A ranked series of nanobody variants against 2-succinylbenzoate--CoA ligase

Target, 2-succinylbenzoate--CoA ligase from Gammaproteobacteria (possibly a single domain of it): MTKAGTLRAIAVRCHNGKLTIVGRLDNLFFSGGEGIQPEEVERVIAAHPAVLQVFIVPVADKEFGHRPVAVMEYDHESVDLSEWVKDKLASFQQPVRWLTLPPELKNGGIKISRQALKEWVQRQQ

Starting binder, a 124-residue nanobody: EVQLVESGGGVVQPGRSLRLSCAASGFTFSNYIMHWVRQAPGKGLEWIGNIGRSGTARYNPSLKSLVTISRDDSTNTLYLQMNSLRAEDTAIYYCARDDISLGGGIGEFYLDSWGKGTLVTVSS

The two are predicted to dock like this:
């Protein structure tokens, strides 16, 4: 597969002629025919002050193909964010499960593999 | 092996016109929506416009009177005509392919292939 030079395959939002990079196309997945860009949902959830990092991971679903699951790292104690996101995310973007990032996947600030996260989440079912 | 190669950039005086080309290969060009995007030094990406499979073009409202996008499906070439060039038009100009299979809405583009860009410098 051929890739663009310095620019990679990206999802962008265009507003008044300005482009904002939403995320990488490699990360895009579909839930019930609706596109979910993990980075976009992550940015919304990460705006909560209790959240240090969050990753949105697709999980197989019999009805929708995939559903979003959140893998969370909290600042202190975990917080129930399911109600908080209801007026901030479209319903198809809202995580169906909220998991805690396991210590073995924390890389001390080094980029965490989304593939490793997807495999770990699959093992959690 | 999708390839997009822009050409036609260079140094031009303010008030002049310039036509950029984008040669496409490795895919069925006529089936794709194509975009022009530019990036001025130290700035973010700016959408210039796109052109659909039917040849209908859409433009950034702030540039609409200054640019024209066209395509020639027989030569797999996308064009950008720029008129009345200004110093603020100095930028790297990119062509990009839209992944139409993802079905983006208004203002949602999935740009899956890009050229390396061609530099346009507008200088007196």
């Amino acid at each position: 597969m051929t890739k663009a030079g310095t620019l990679r395959a990206i999802a962008v939002r265009c507003h008044n002629g300005k482009l904002t990079i939403v995320g990488r196309l490699d990360n895009l997945f579909f839930s019930g025919g609706e596109g979910i860009q993990p980075e976009e949902v992550e940015r919304v959830i990460a705006a909560h002050p209790a959240v240090l990092q969050v990753f949105i991971v697709p999980v197989a679903d019999k009805e929708f193909g995939h559903r979003p699951v959140a893998v969370m790292e909290y600042d202190h104690e975990s917080v129930d964010l399911s109600e908080w996101v209801k007026d901030k995310l479209a319903s198809f973007q809202q995580p169906v499960r909220w998991l805690t990032l396991p210590p073995e996947l924390k890389n001390g600030g080094i980029k965490i593999s989304r593939q490793a996260l997807k495999e770990w989440v699959q093992r959690q079912q | 092996e999708v390839q997009l190669v822009e050409s036609g950039g260079g140094v031009v005086q303010p008030g002049r016109s310039l036509r950029l080309s984008c040669a496409a290969s490795g895919f069925t060009f006529s089936n794709y929506i194509m975009h022009w995007v530019r990036q001025a030094p130290g700035k973010g990406l700016e959408w210039i416009g796109n052109i659909g499979r039917s040849g209908t073009a859409r433009y950034n409202p702030s540039l609409k009177s200054l640019v024209t996008i066209s395509r020639d499906d027989s030569t797999n070439t996308l064009y950008l005509q720029m008129n009345s060039l200004r110093a603020e038009d100095t930028a790297i100009y990119y062509c990009a392919r839209d992944d139409i299979s993802l079905g983006g809405g208004i203002g949602e583009f999935y740009l899956d292939s890009w050229g390396k860009g061609t530099l346009v410098t507008v200088s007196s």

The site centred on the target strand from I10 to C14, with which the binder's CDR3 loop paired through backbone hydrogen bonds. CDR3 also covered a hydrophobic patch formed by target L25, L28 and F30. From the binder's framework, V37, L45 and W47 gathered around target L19, while Y94 and W114 lay against target L7.

All structures and changes in binding described here were computed, and none was measured. Each round altered the best design so far, called the template.

Round 1. The binder received F109->M and Y110->T in CDR3. F109 had shared a backbone hydrogen bond with target V12 and packed against V12, C14 and L19, while Y110 had touched target A11, L25 and L28. Predicted binding was far weaker, and the template was kept. The variant could not be placed reliably on the target. Losing both rings probably removed much hydrophobic packing, though the two effects could not be separated.

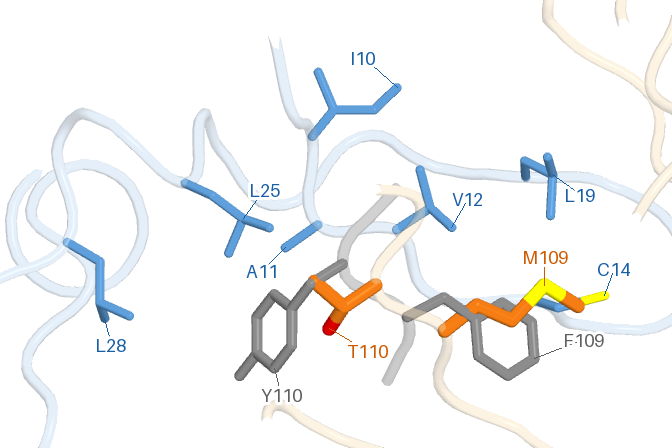
F109->M and Y110->T near target A11, V12, C14, L19, L25 and L28, with old side chains gray, new ones orange and target residues blue. Dashes in these pictures mark polar contacts in a single prediction; the text follows the consensus of the predictions, so the two can differ.

Round 2. F109->I was made alone, replacing the ring that lay on target V12, C14 and L19. This was a far poorer predicted binder and was dropped. No dependable pose emerged. Since isoleucine is also hydrophobic, the position seemed to need something more, perhaps the reach and flat face of a six-membered ring.

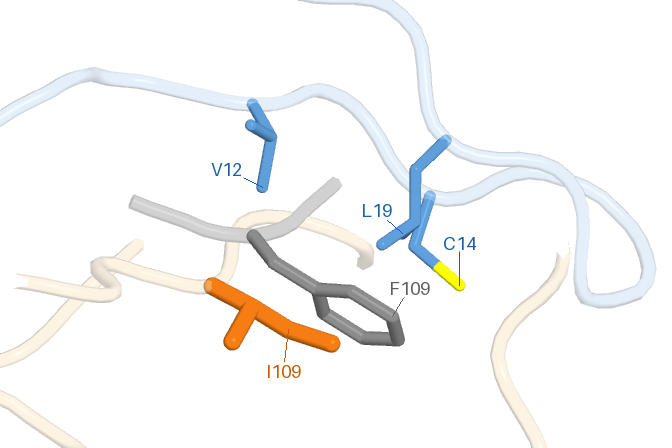
F109->I beside target V12, C14 and L19.

Round 3. L102->H changed the CDR3 leucine that rested on target L28 and F30. The variant was predicted to bind more weakly, so the leucine stayed. Its placement was uncertain, but a polar imidazole plausibly suited this nonpolar patch less well, because burying it costs hydrogen bonds to water.

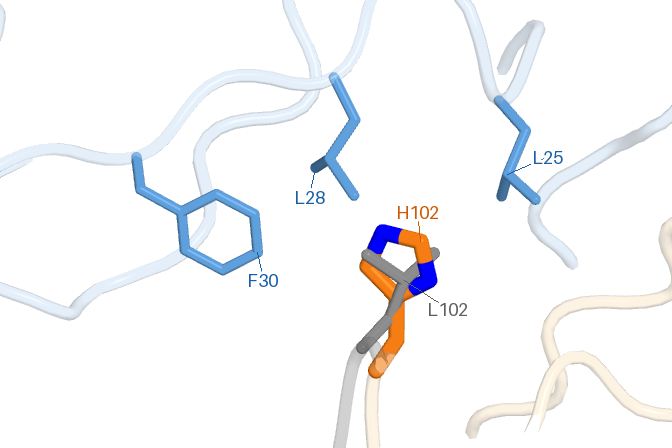
L102->H with target L25, L28 and F30.

Round 4. E108->R reversed the charge of a CDR3 residue that had formed a salt bridge with target R13. Predicted binding was improved, and the variant became the template. R108 sat near the like charge of R13, but it touched target V22 and formed a salt bridge with target E40. The partners reached by the longer side chain apparently outweighed both the lost pairing and any repulsion.

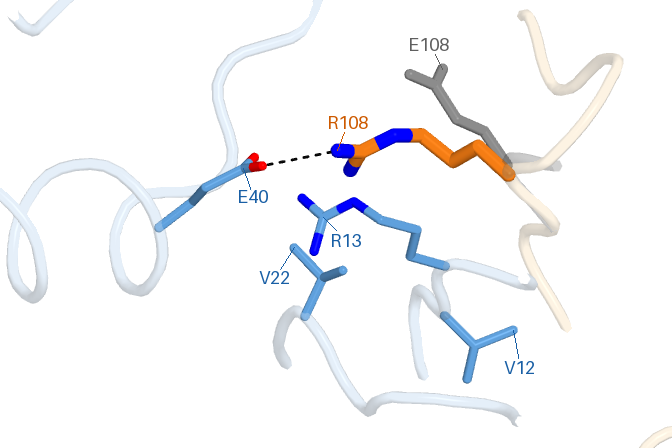
E108->R among target V12, R13, V22 and E40.

Round 5. F109->H was combined with Y110->Q. In the template, F109 covered target V12, C14 and L19, and Y110 met target A11 and L25. The pair was predicted to bind far worse and was set aside. The model gave no trustworthy arrangement of the complex. Both replacements were polar, which probably matched these hydrophobic surfaces poorly.

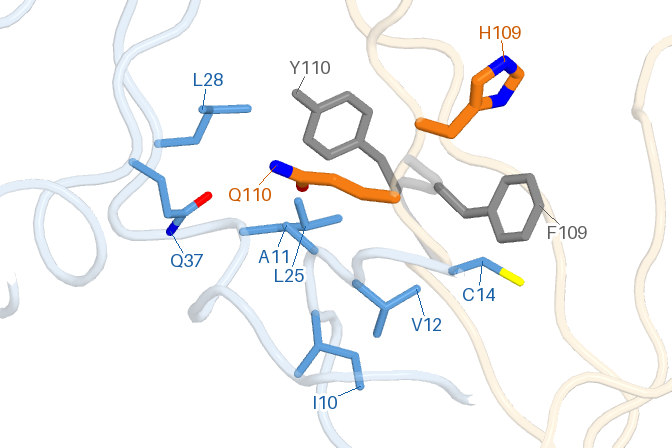
F109->H and Y110->Q laid onto the template's pose, near target A11, V12, C14, L25 and L28.

Round 6. L102->F and D112->P were made together in CDR3. L102 had contacted target L25, L28 and F30, whereas D112 had only grazed target A9 and L25. Predicted binding was greatly reduced, and neither substitution was kept. New contacts could not be assigned with confidence. Proline may have distorted the backbone beside the paired strand, or the larger ring may have fitted the patch badly.

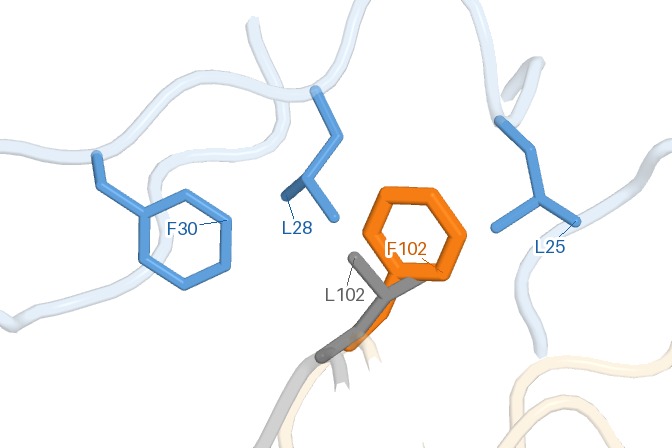
L102->F against target L25, L28 and F30.

Round 7. L102->R replaced the leucine on target L25, L28 and F30, and F109->G removed the side chain on target V12, C14 and L19. The result was a much poorer predicted binder, leaving the template as it was. No bound position was established. A charge at one hydrophobic patch and a gap at the other could each have contributed.

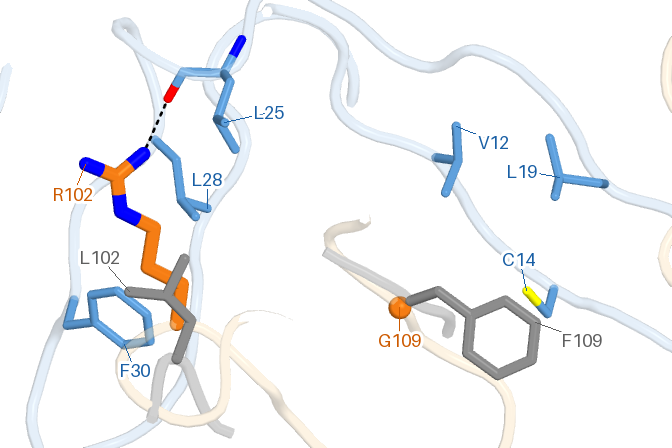
L102->R and F109->G with target V12, C14, L19, L25, L28 and F30.

Round 8. G107->Y and F109->Y put two tyrosines into CDR3. G107 had made a backbone hydrogen bond with target C14, and F109 had lain on target V12, C14 and L19. The variant was predicted to bind more tightly and became the template. Both positions kept their backbone bonds, and Y109 packed against V12 and C14 but no longer L19. The contacts did not explain the gain. Replacing a flexible glycine may have steadied the strand pairing, but neither substitution was tested alone.

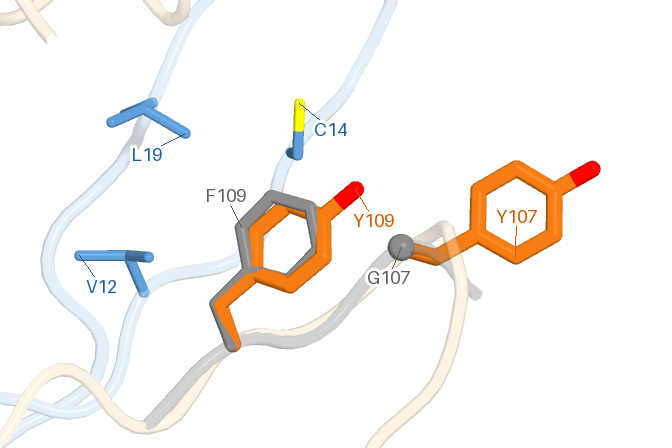
G107->Y and F109->Y beside target V12, C14 and L19.

Round 9. Y110->A trimmed the ring that spanned target A11, L25 and L28 to a methyl group. Predicted binding was weaker, so the tyrosine was retained. A110 reached only L25, and binder L45 also lost its contact with target I21. The ring's breadth probably mattered because it bridged the target strand and the neighbouring leucines.

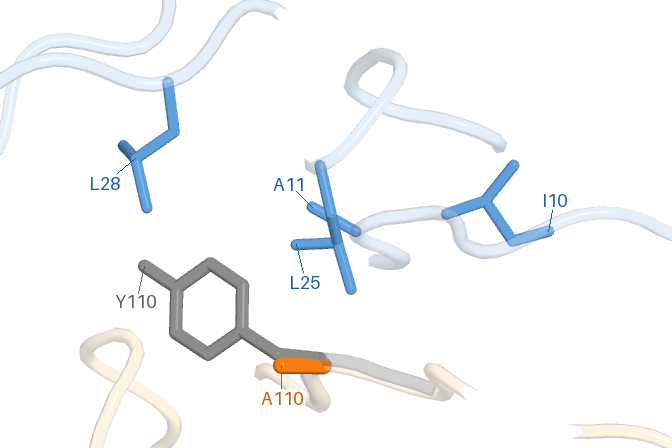
Y110->A near target I10, A11, L25 and L28.

Round 10. Y110->F was paired with L111->D. Y110 had covered target A11, L25 and L28, while L111 had touched target V12 and made a backbone hydrogen bond with target I10. This variant was predicted to bind far more weakly and was discarded. Its pose was unresolved. Aspartate was the likelier cause, since it brought a charge to a nonpolar contact, whereas phenylalanine lacked only a hydroxyl.

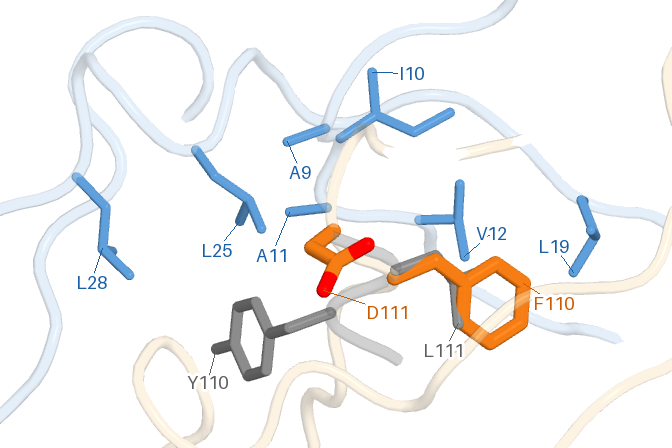
Y110->F and L111->D laid onto the template's pose, near target I10, A11, V12, L25 and L28.

Round 11. Y107->I and D112->Q altered a residue bonded through its backbone to target C14 and one that brushed target A9 and L25. Predicted binding was much weaker, and the template stood. The complex was too uncertain for contacts to be read. Neither old side chain had packed extensively on the target, so a change in loop shape was a possible explanation.

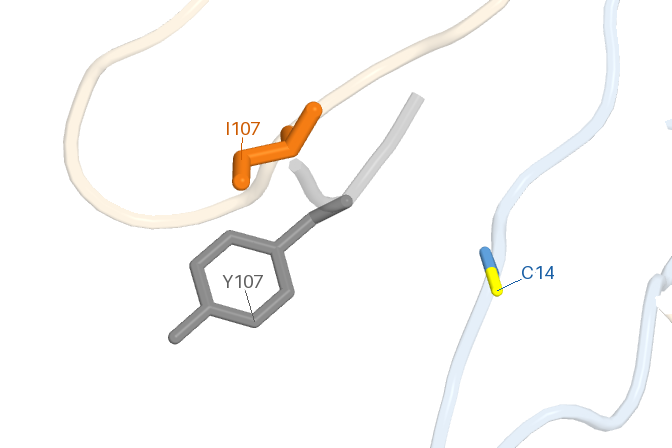
Y107->I laid onto the template's pose, beside target C14.

Round 12. L102->F was made with Y107->F. The leucine had sat on target L25, L28 and F30, and the tyrosine's backbone had bonded to target C14. The variant was a poorer predicted binder and was not carried forward. Both phenylalanines kept those same partners, so the contacts left the loss unexplained. A less comfortable fit at 102 or the missing hydroxyl at 107 may have been responsible.

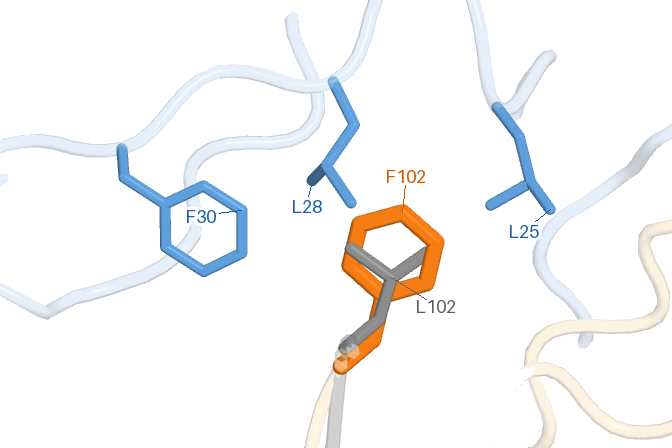
L102->F among target L25, L28 and F30.

Round 13. I106->V shortened a CDR3 side chain that only skimmed target C14. Predicted binding was essentially unchanged, and the template kept isoleucine. V106 had no persistent contact with the target, and binder N60 no longer touched target G17. Neither contact appeared to contribute much.

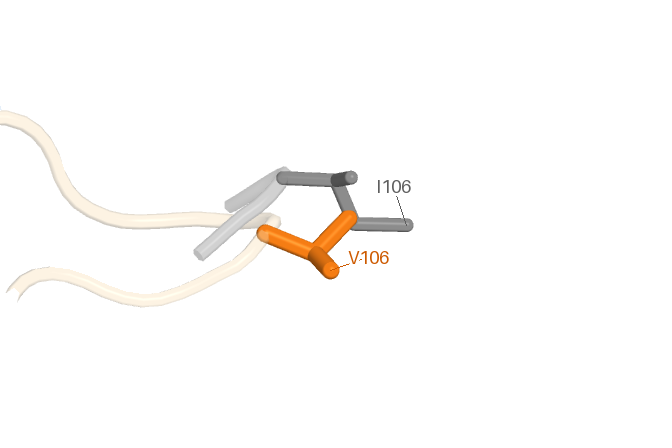
I106->V, with no target residue near enough to be drawn.

Round 14. I106->V was combined with Y109->V. I106 had lightly touched target C14, and Y109 had packed against target V12 and C14. The combination was predicted to bind much worse and was dropped. No reliable pose was found. Because I106->V alone had made little difference, the loss most likely came from position 109, where valine, like isoleucine earlier, offered a short branched side chain in place of a ring.

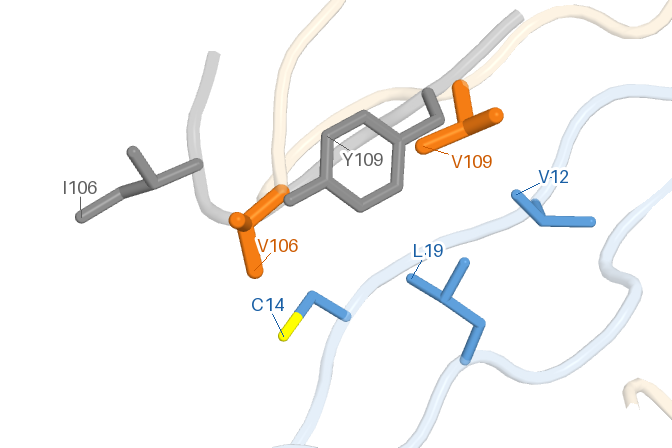
I106->V and Y109->V with target V12, C14 and L19.

Round 15. S54->D in CDR2 accompanied Y109->F. S54 had made no lasting contact with the target, and Y109 had rested on target V12 and C14. Predicted binding was stronger, and both substitutions entered the template. D54 likewise had no steady partner, while F109 kept the backbone bond to V12 and added target L19 to its packing. That restored contact was a plausible reason, although an indirect effect of D54 could not be excluded.

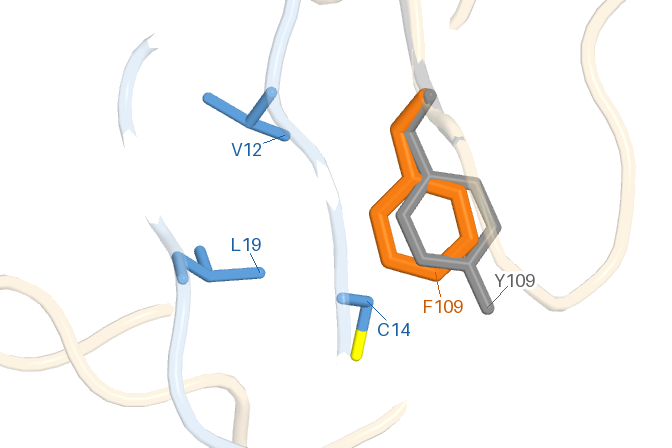
Y109->F beside target V12, C14 and L19.

Round 16. Y107->F was joined by D112->G. Y107 had held target C14 through the backbone, and D112 had lain just within reach of target A9 and L25. Predicted binding was sharply reduced, so the template was retained. Both positions kept their contacts, although binder L45 lost target I21. This hardly accounted for so large a drop. Glycine may have loosened the loop, but the lost hydroxyl could also have mattered.

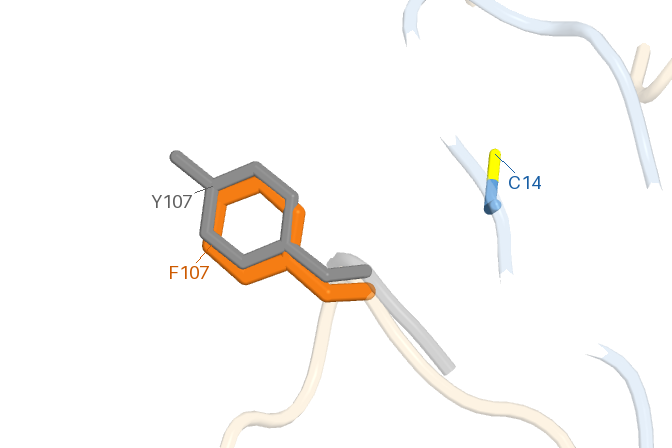
Y107->F next to target C14.

Round 17. F109->Y and Y110->V changed the ring on target V12, C14 and L19 and its neighbour on target A11, L25 and L28. This was a far poorer predicted binder and was set aside. It could not be positioned with any certainty. Tyrosine at 109 had been tolerated in an earlier template, so suspicion fell mainly on V110, which was probably too short to span its patch.

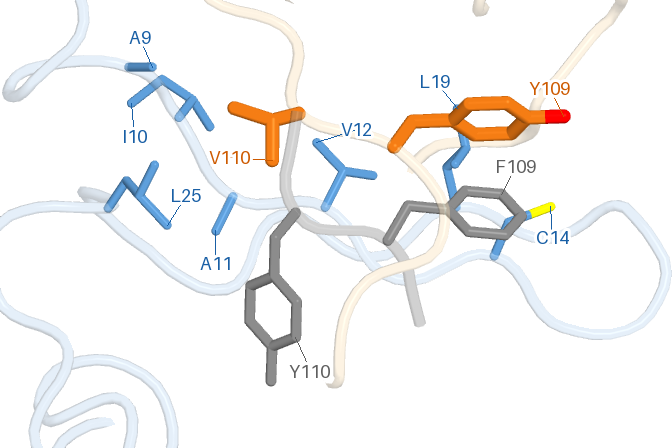
F109->Y and Y110->V near target A11, V12, C14, L19 and L25.

Round 18. Y107->M and L111->I replaced residues whose backbones bonded to target C14 and I10, respectively. The variant was predicted to bind worse, and neither substitution was adopted. Both hydrogen bonds persisted, but binder L45 lost its contact with target I21. Branching nearer the backbone at 111, or a more flexible side chain at 107, may have shifted how the binder sat.

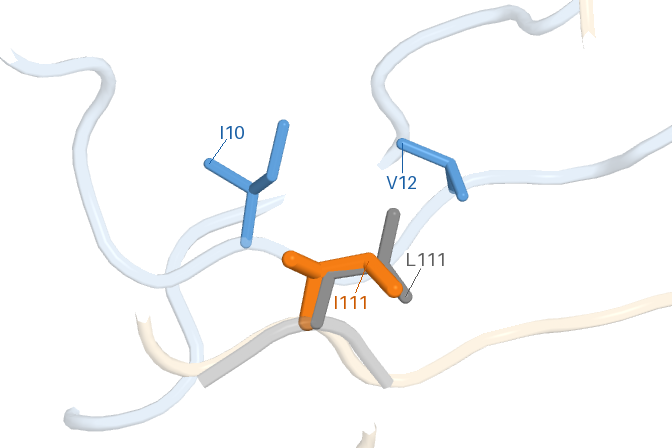
L111->I with target I10 and V12.

The best design overall came from round 15 and was a far better predicted binder than the start. It carried S54->D, G107->Y and E108->R, with position 109 back at phenylalanine.

Final binder: EVQLVESGGGVVQPGRSLRLSCAASGFTFSNYIMHWVRQAPGKGLEWIGNIGRDGTARYNPSLKSLVTISRDDSTNTLYLQMNSLRAEDTAIYYCARDDISLGGGIYRFYLDSWGKGTLVTVSS

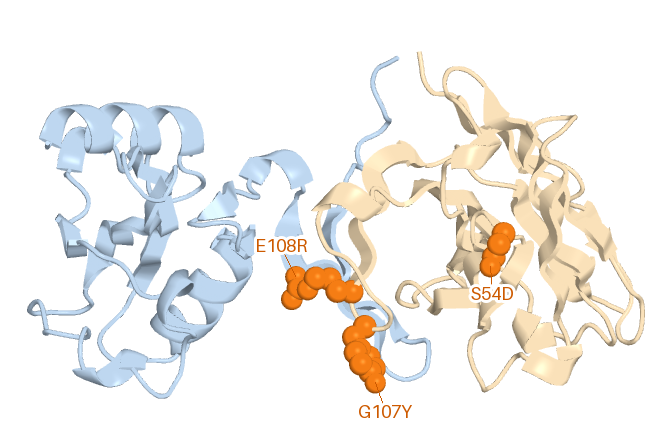
The whole final complex, with the target pale blue, the binder pale orange and the side chains that differ from the start as orange spheres.

Against this target, the predictions favored a CDR3 whose backbone at 107, 109 and 111 paired with target C14, V12 and I10. Hydrophobic side chains surrounded that pairing: phenylalanine at 109 on target V12, C14 and L19, with tyrosine tolerated; tyrosine at 110 across target A11, L25 and L28; and leucine at 102 on target L25, L28 and F30. At 108, an arginine reaching target E40 was preferred to a glutamate paired with target R13. The best design also had tyrosine at 107, leucine at 111 and aspartate at 54 and 112, though none of these was varied alone. Framework V37, L45, W47, Y94 and W114 supplied further packing around target L7 and L19 and were never changed.

The predictions disfavored smaller or branched side chains in place of the rings at 109 and 110, and variants carrying polar or charged residues at 102 or 111. Every variant that replaced D112, always alongside another substitution, was predicted to bind far worse, so its slight contact with the target was no assurance that it could be changed freely.